Fitting a nanobody to an acidic helix of dihydroneopterin aldolase

How can a binder cover a surface where charged side chains sit beside small, greasy ones? Carboxylates are costly to strip of water without polar partners, while alanines offer little to grip. A helical face of 7,8-dihydroneopterin aldolase from Actinomycetes poses this problem to a nanobody. All structures and binding outcomes here come from computation rather than experiment.

Target: MGGDVPGTIELKGLTVHGHHGVYENERAQGQAFVVDVSLEVDLQKSIASDEVGDTVHYGELADELAAIVAGEPVKLIETLTSRLLDHCLSSPLVQAATVTVHKPHAPIPHAFGDVAVTLSGRRS

Starting nanobody: QVQLQESGGGLVQPGGSLRLSCAASGLISRIIAMSWYRQAPGKERELVATTFPRSGGTQYADSVKGRFTISRDNAKNTVSLQMNSLKPEDTAVYYCNLADTNSGEIENYWGQGTQVTVSS

This is the structural model for those sequences.
């Protein structure tokens, strides 16, 4: 019997005002961005210890991801998504992550529901 | 409000080193991130490095990886940027940024900047 199935921690619908975009009015006025994160985490130690220090503190992670989205703007949402993914993977407990950034109010002159970019990565 | 004061900039020869420091003062609630940005003449301001005090995470621009190190000093609310192997392309005004959370909102504070000039 191999190791346990890795645990998953999800943070969905994190909504943050940011100024990302290529147009001057986007960068000046900003808009809402929505972030979904799915983390593959080895939970074996935290389950055994019941210690916060042995798991991903999703409240602190949410604050940190929000600070990235609220920070200095980038032009492309895939650039933002990559920075959020890199941050998730910088945590030593995170073995893999998937990050989606939604830009539902993107300045597109057509009716649409959403625009989003998803990136995934693994800790090597 | 929060005030940020950068120090440590100056003129240095290529290959040299500088250490920037940023001290935060005022009414600080809960620091989420401290960062260094830079802006060269005629260019957009770009992220150089970020540290996240609670998680210990760091991020670096590709152009500075392996040469620059962001750290928090033992002194409270101070962030430093050790810049080694400096190149003329590193010439810019360097700005400190602090992301603070107060009453559930994130506030970004900026320093006035410190000039770094790398020239022979």
């Amino acid at each position: 019997m191999g190791g346990d199935v890795p645990g998953t921690i999800e943070l969905k619908g994190l909504t943050v005002h940011g100024h990302h975009g290529v147009y001057e009015n986007e960068r000046a006025q900003g808009q809402a961005f929505v972030v979904d994160v799915s983390l593959e985490v080895d939970l074996q130690k935290s389950i055994a210890s019941d210690e916060v220090g042995d798991t991903v503190h999703y409240g602190e992670l949410a604050d940190e991801l929000a600070a990235i989205v609220a920070g200095e703007p980038v032009k492309l949402i895939e650039t933002l998504t990559s920075r959020l993914l890199d941050h998730c993977l910088s945590s030593p407990l995170v073995q893999a992550a998937t990050v989606t950034v939604h830009k539902p109010h993107a300045p597109i002159p057509h009716a649409f529901g959403d625009v989003a970019v998803t990136l995934s990565g693994r800790r090597s | 409000q929060v005030q940020l004061q950068e120090s440590g900039g100056g003129l240095v020869q290529p290959g040299g080193s500088l250490r920037l420091s940023c001290a935060a003062s005022g009414l600080i609630s809960r620091i989420i991130a401290m960062s260094w940005y830079r802006q060269a003449p005629g260019k957009e301001r770009e992220l150089v490095a970020t540290t996240f005090p609670r998680s210990g995470g760091t991020q670096y621009a590709d152009s500075v990886k392996g040469r620059f190190t962001i750290s928090r000093d033992n002194a409270k609310n101070t962030v430093s940027l050790q810049m080694n192997s400096l190149k003329p392309e590193d010439t810019a005004v360097y700005y400190c940024n602090l992301a603070d959370t107060n009453s559930g909102e994130i506030e970004n504070y900026w320093g006035q900047g410190t000039q770094v000039t790398v020239s022979s």

Numbering is sequential along each chain, not by an antibody scheme. The target presents E60, D63, E64, A66, A67, I68 and A70 on one helix, with E72 in the following loop and H87 and S90 on another helix. All substitutions are in the binder, and the starting nanobody is the initial running best.

What does I32L+G57R+T101L do? Prediction: the candidate is more likely to bind, by the model, and becomes the running best. In CDR2, G57 had no lasting contact, whereas R57 forms a salt bridge with target E64, hydrogen-bonds to S90 and rests against S91. In CDR1, L32 keeps the isoleucine's contacts with target D63 and A67 but loses E64. CDR3 position 101 stays unengaged, and binder R54 switches its salt bridge from target E60 to D63. The new arginine plausibly explains the gain, though it is not tested alone.

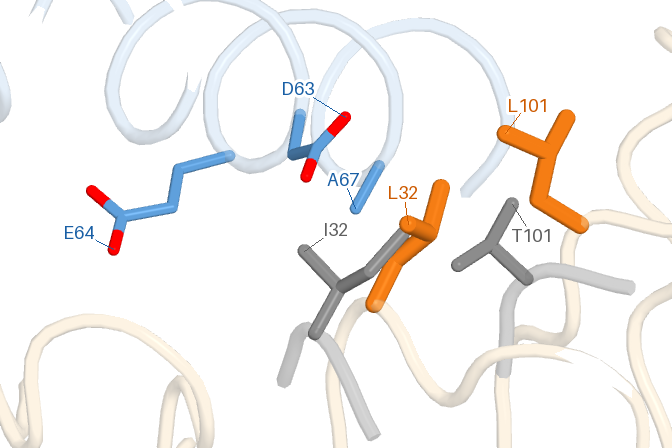
I32L and T101L are shown with target D63, E64 and A67, with old side chains gray, new ones orange and target residues blue. Only one of the repeated predictions is pictured each time, with dashes for its possible hydrogen bonds; the description keeps to bonds found in a majority of the models.

How does L32T+A33R fare in CDR1? Prediction: binding is far less likely. R33 hydrogen-bonds to the backbone of target A67, which alanine only grazed, but T32 gives up the leucine's packing on D63 and A67. Binder R54 also loses its bridge to D63. The added bond apparently cannot offset these losses.

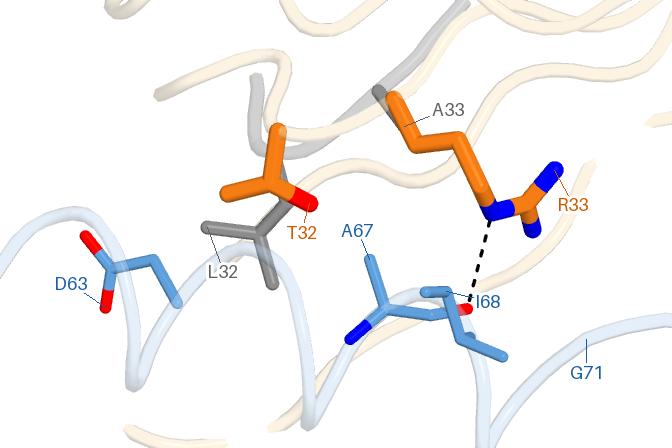
L32T and A33R are shown near target D63, A67, I68 and G71.

What about L32I+R57G+I106T? Prediction: the model makes this candidate less likely to bind. I32 packs much as leucine did, but G57 forfeits all the arginine's contacts. In CDR3, I106 covered target A66 and A70, while the more polar T106 reaches only A70. Either loss could contribute.

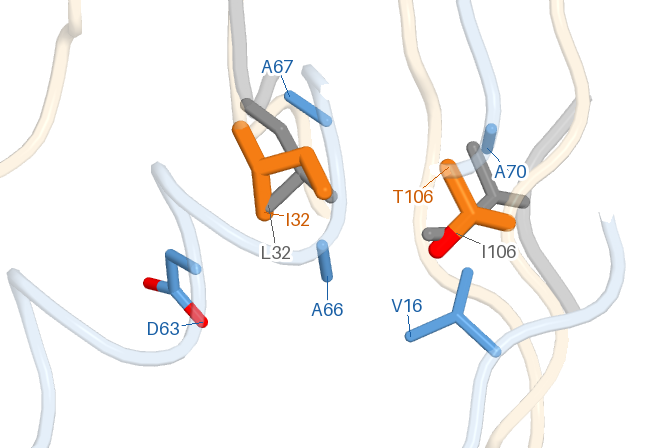
I106T and L32I are shown with target V16, D63, A66, A67 and A70.

Where does R30L+F52R+R57S lead? Prediction: the chance of binding falls steeply, and no reliable pose emerges. The candidate removes the salt bridges from R30 in CDR1 to target D63 and from R57 to E64. It also replaces the CDR2 ring that lay on target E64, I68 and H87, so the cause cannot be singled out.

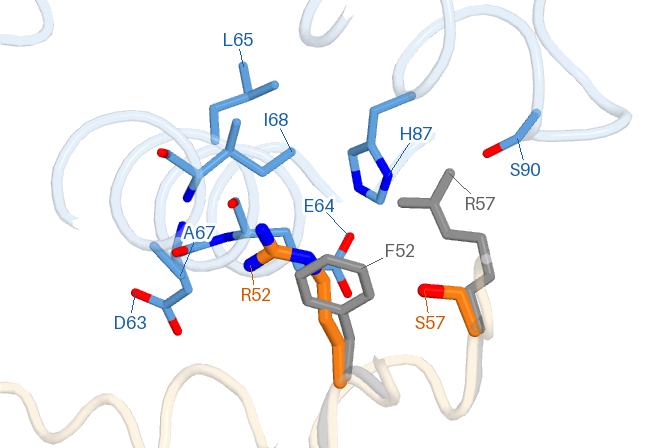
F52R and R57S, laid onto the earlier pose, are shown near target E64, I68, H87 and S90.

What follows from S55A+R57H in CDR2? Prediction: binding is about as likely as before, and the running best stays. A55 loses serine's hydrogen bond to target E64, and the new histidine trades arginine's polar contacts for packing on H87 and S90. Binder R54 now bridges to target E60 and E64 instead of D63, which may compensate.

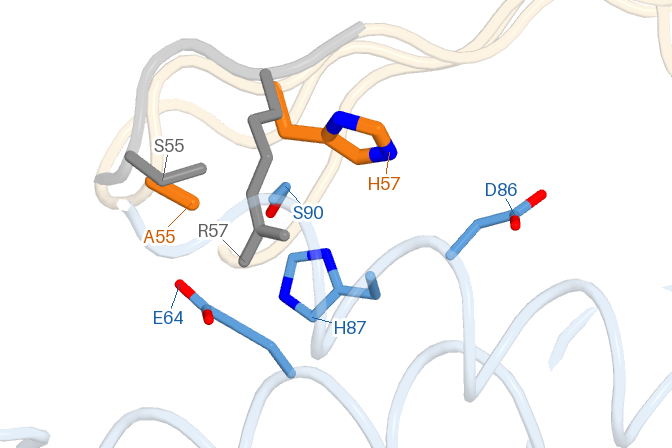
R57H and S55A are shown near target E64, H87 and S90, with the old binder laid onto the new pose.

How does A33V+R54N+S55N compare? Prediction: it is less likely to bind, by the model. V33 gains packing on target A67, and N55 preserves the hydrogen bond to E64. N54 still touches target E60 but, being neutral, cannot keep the salt bridge to D63, a plausible cost among so many acids.

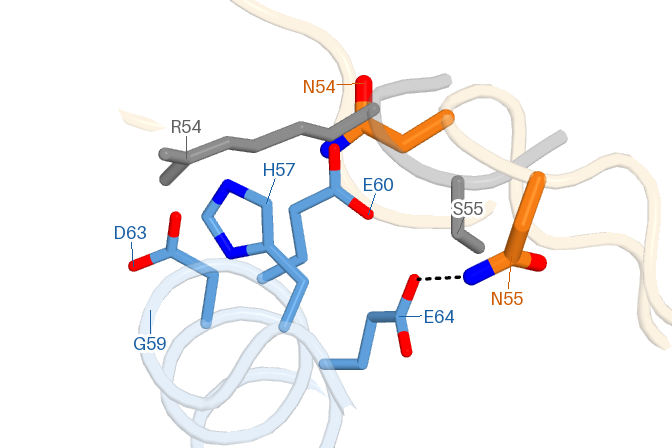
R54N and S55N are shown near target E60, D63 and E64.

What happens with F52P+A99S? Prediction: binding becomes much less likely, with no dependable placement. A99 in CDR3 only brushed target A67, whereas F52 covered E64, I68 and H87. Suspicion falls mainly on proline, which lacks the broad aromatic face and constrains the backbone.

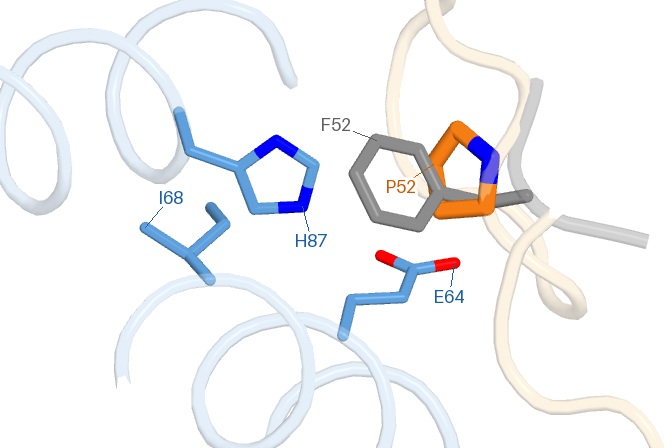
F52P, laid onto the earlier pose, is shown with target E64, I68 and H87.

What is the effect of R30L+F52V? Prediction: this candidate is far less likely to bind, and its pose is uncertain. Both side chains are hydrophobic, but leucine cannot pair with target D63, and valine is probably too short to span the surface beneath F52.

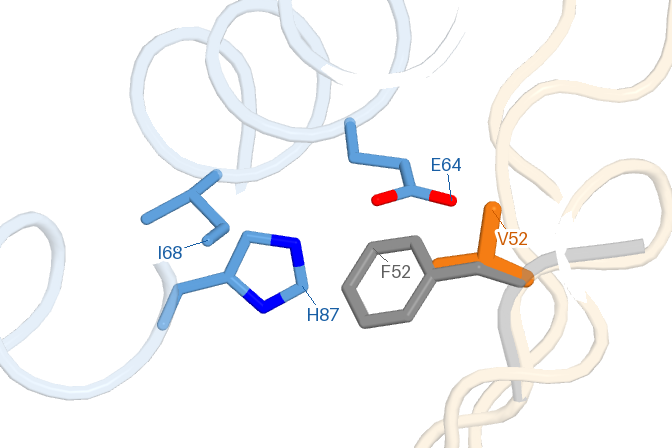
F52V, laid onto the earlier pose, is shown with target E64, I68 and H87.

What does the model make of L32F+R57N? Prediction: binding is far less likely, and the complex cannot be placed with confidence. Phenylalanine may crowd the spot leucine occupied on target D63 and A67, while asparagine lacks arginine's charge and reach toward E64 and S90.

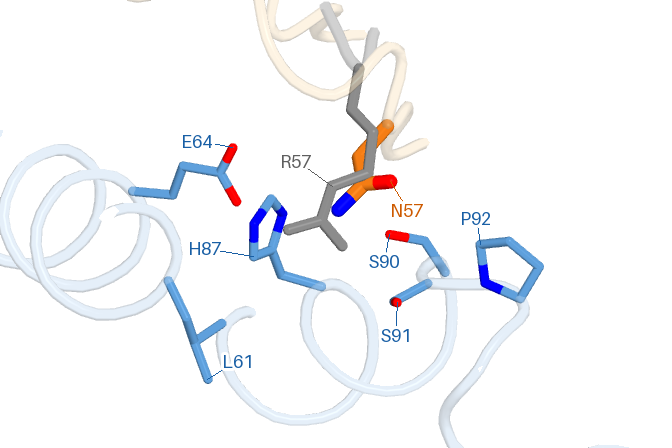
R57N is shown near target E64, H87, S90 and S91.

And R30V+F52H+R57T? Prediction: the likelihood of binding drops sharply, leaving no trustworthy pose. Histidine keeps a ring at position 52, though a smaller, more polar one. The arginines paired with target D63 and E64 disappear too, so histidine gets no separate test.

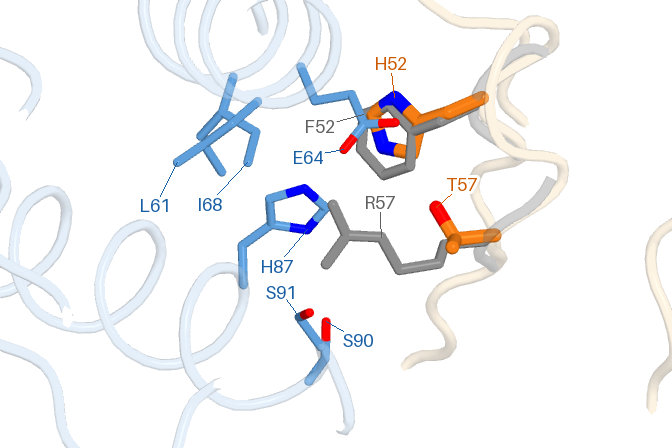
R57T and F52H, laid onto the earlier pose, are shown near target E64, I68, H87 and S90.

What comes of A99V+I106P+N108D in CDR3? Prediction: by the model, binding is less likely. V99 now packs against target A67, and P106 against V16 and A70. However, D108 loses asparagine's hydrogen bond to the A70 backbone. Aspartate has no side-chain hydrogen to donate and brings negative charge near target E72, which may outweigh the new packing.

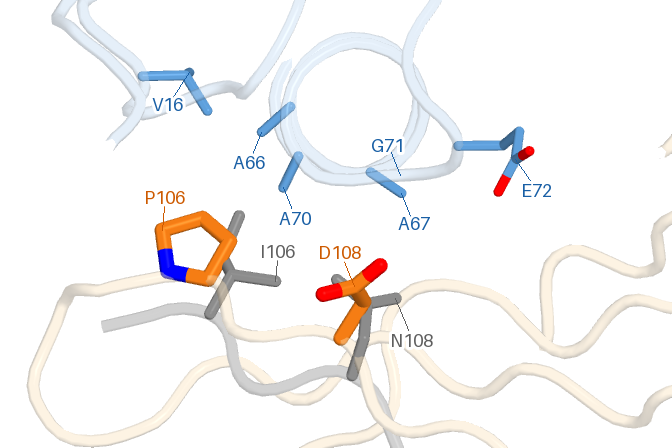
I106P and N108D are shown near target V16, A70, G71 and E72.

How does R54K+S55D+I106S turn out? Prediction: it is much less likely to bind and has no clear pose. Lysine keeps the charge at position 54, but D55 puts an acid where serine bonded to target E64, and S106 removes hydrophobic cover from A66 and A70. Repulsion and lost packing are both plausible causes.

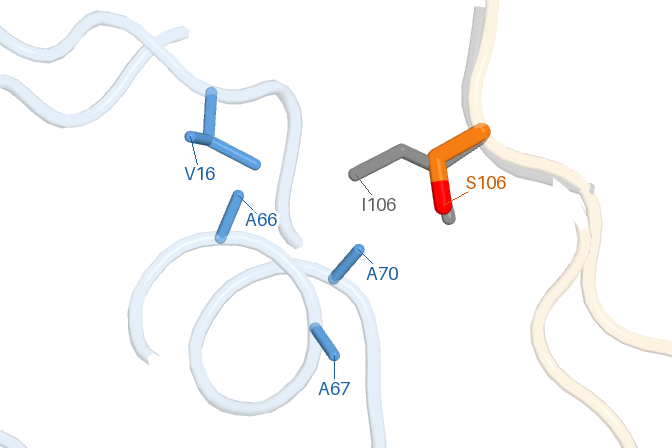
I106S, laid onto the earlier pose, is shown with target V16, A66, A67 and A70.

What about R30N+R57P? Prediction: the model finds binding far less likely. N30 no longer holds target D63, and P57 packs on H87 and S90 without bridging to E64. Histidine made similar contacts at position 57 in a candidate that held level, which points toward the loss of R30 or proline's backbone constraint.

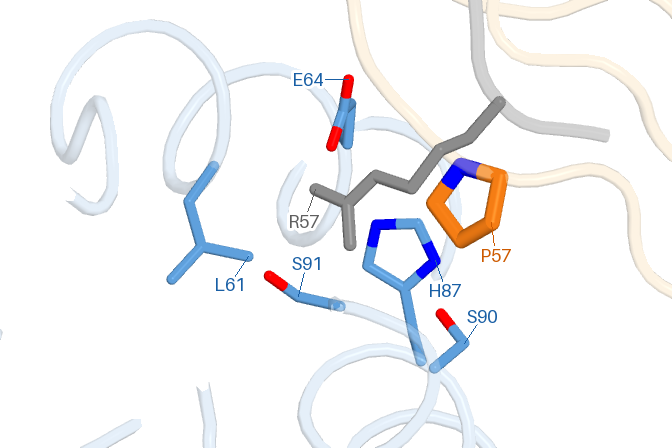
R57P is shown near target E64, H87, S90 and S91.

What does I106V+E107V do in CDR3? Prediction: the candidate is more likely to bind and takes over as the running best. V106 keeps target A70 but loses A66, and position 107 has no lasting contact before or after. Framework L47 gains a backbone hydrogen bond to target E72, while binder L32 loses A67. These contacts do not clearly explain the gain, though removing a negative charge may help against an acidic surface.

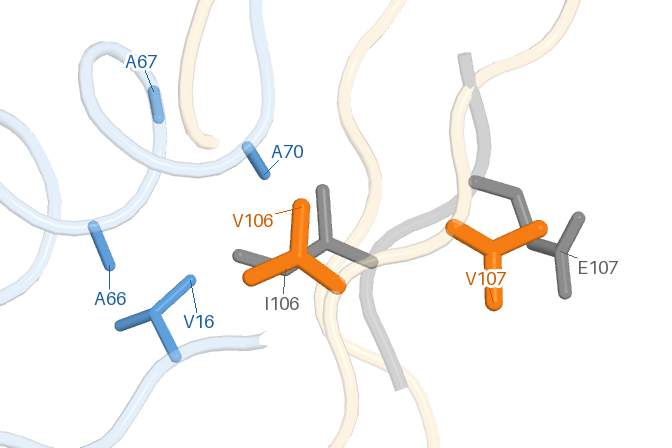
I106V and E107V are shown with target V16, A66, A67 and A70.

How does L32R+F52R fare? Prediction: binding is far less likely, and no convincing pose remains. Arginines replace the leucine on target D63 and the ring on E64, I68 and H87. Even beside acids, extra positive charge seems a poor exchange for fitted hydrophobic surface.

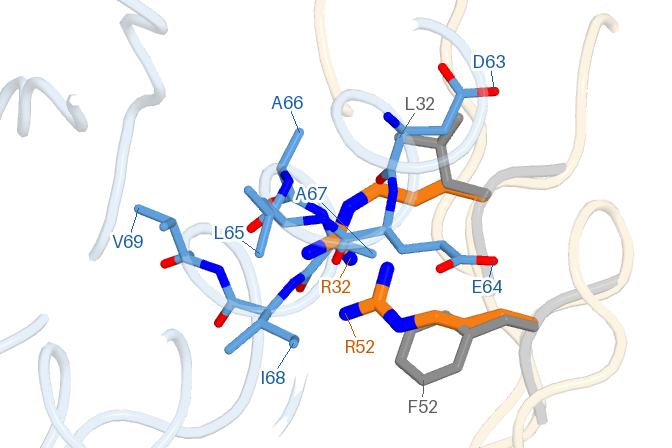
L32R and F52R, laid onto the earlier pose, are shown near target D63, E64, A67 and I68.

The best design overall carries I32L+G57R+T101L+I106V+E107V. By the model it is far more likely to bind than the starting nanobody, with moderate confidence in the interface.

Final nanobody: QVQLQESGGGLVQPGGSLRLSCAASGLISRILAMSWYRQAPGKERELVATTFPRSGRTQYADSVKGRFTISRDNAKNTVSLQMNSLKPEDTAVYYCNLADLNSGEVVNYWGQGTQVTVSS

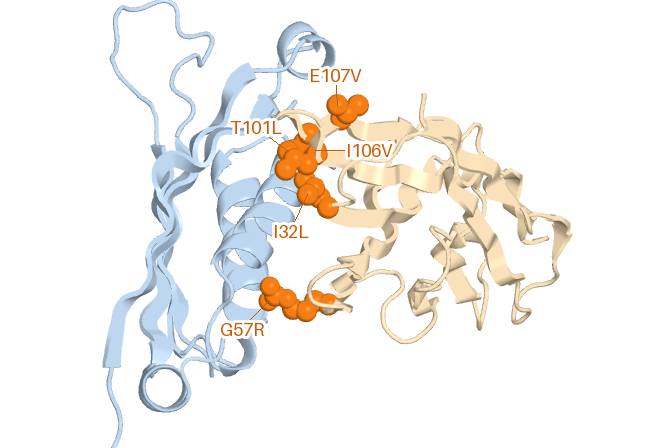
The final complex is shown with the target pale blue, the binder pale orange and the side chains that differ from the start as orange spheres.

The predictions favor an aromatic anchor flanked by positive charges, though no substitution is tested alone. Binder F52 covers target E64, I68 and H87, and every candidate replacing it fares far worse. Binder R30 and R54 pair with target D63, and R57 with E64, although histidine at 57 appears tolerable alongside S55A. Medium aliphatic side chains suit binder positions 32 and 106, over target D63 and A70. Neutral hydrogen-bonding side chains suit binder 55, 59 and 108, facing target E64, H87 and the A70 backbone, while framework Y37 and L47 hold target E72. The predictions argue against acids at binder 55 or 108, bulky or polar side chains at 32, and giving up F52 or R30.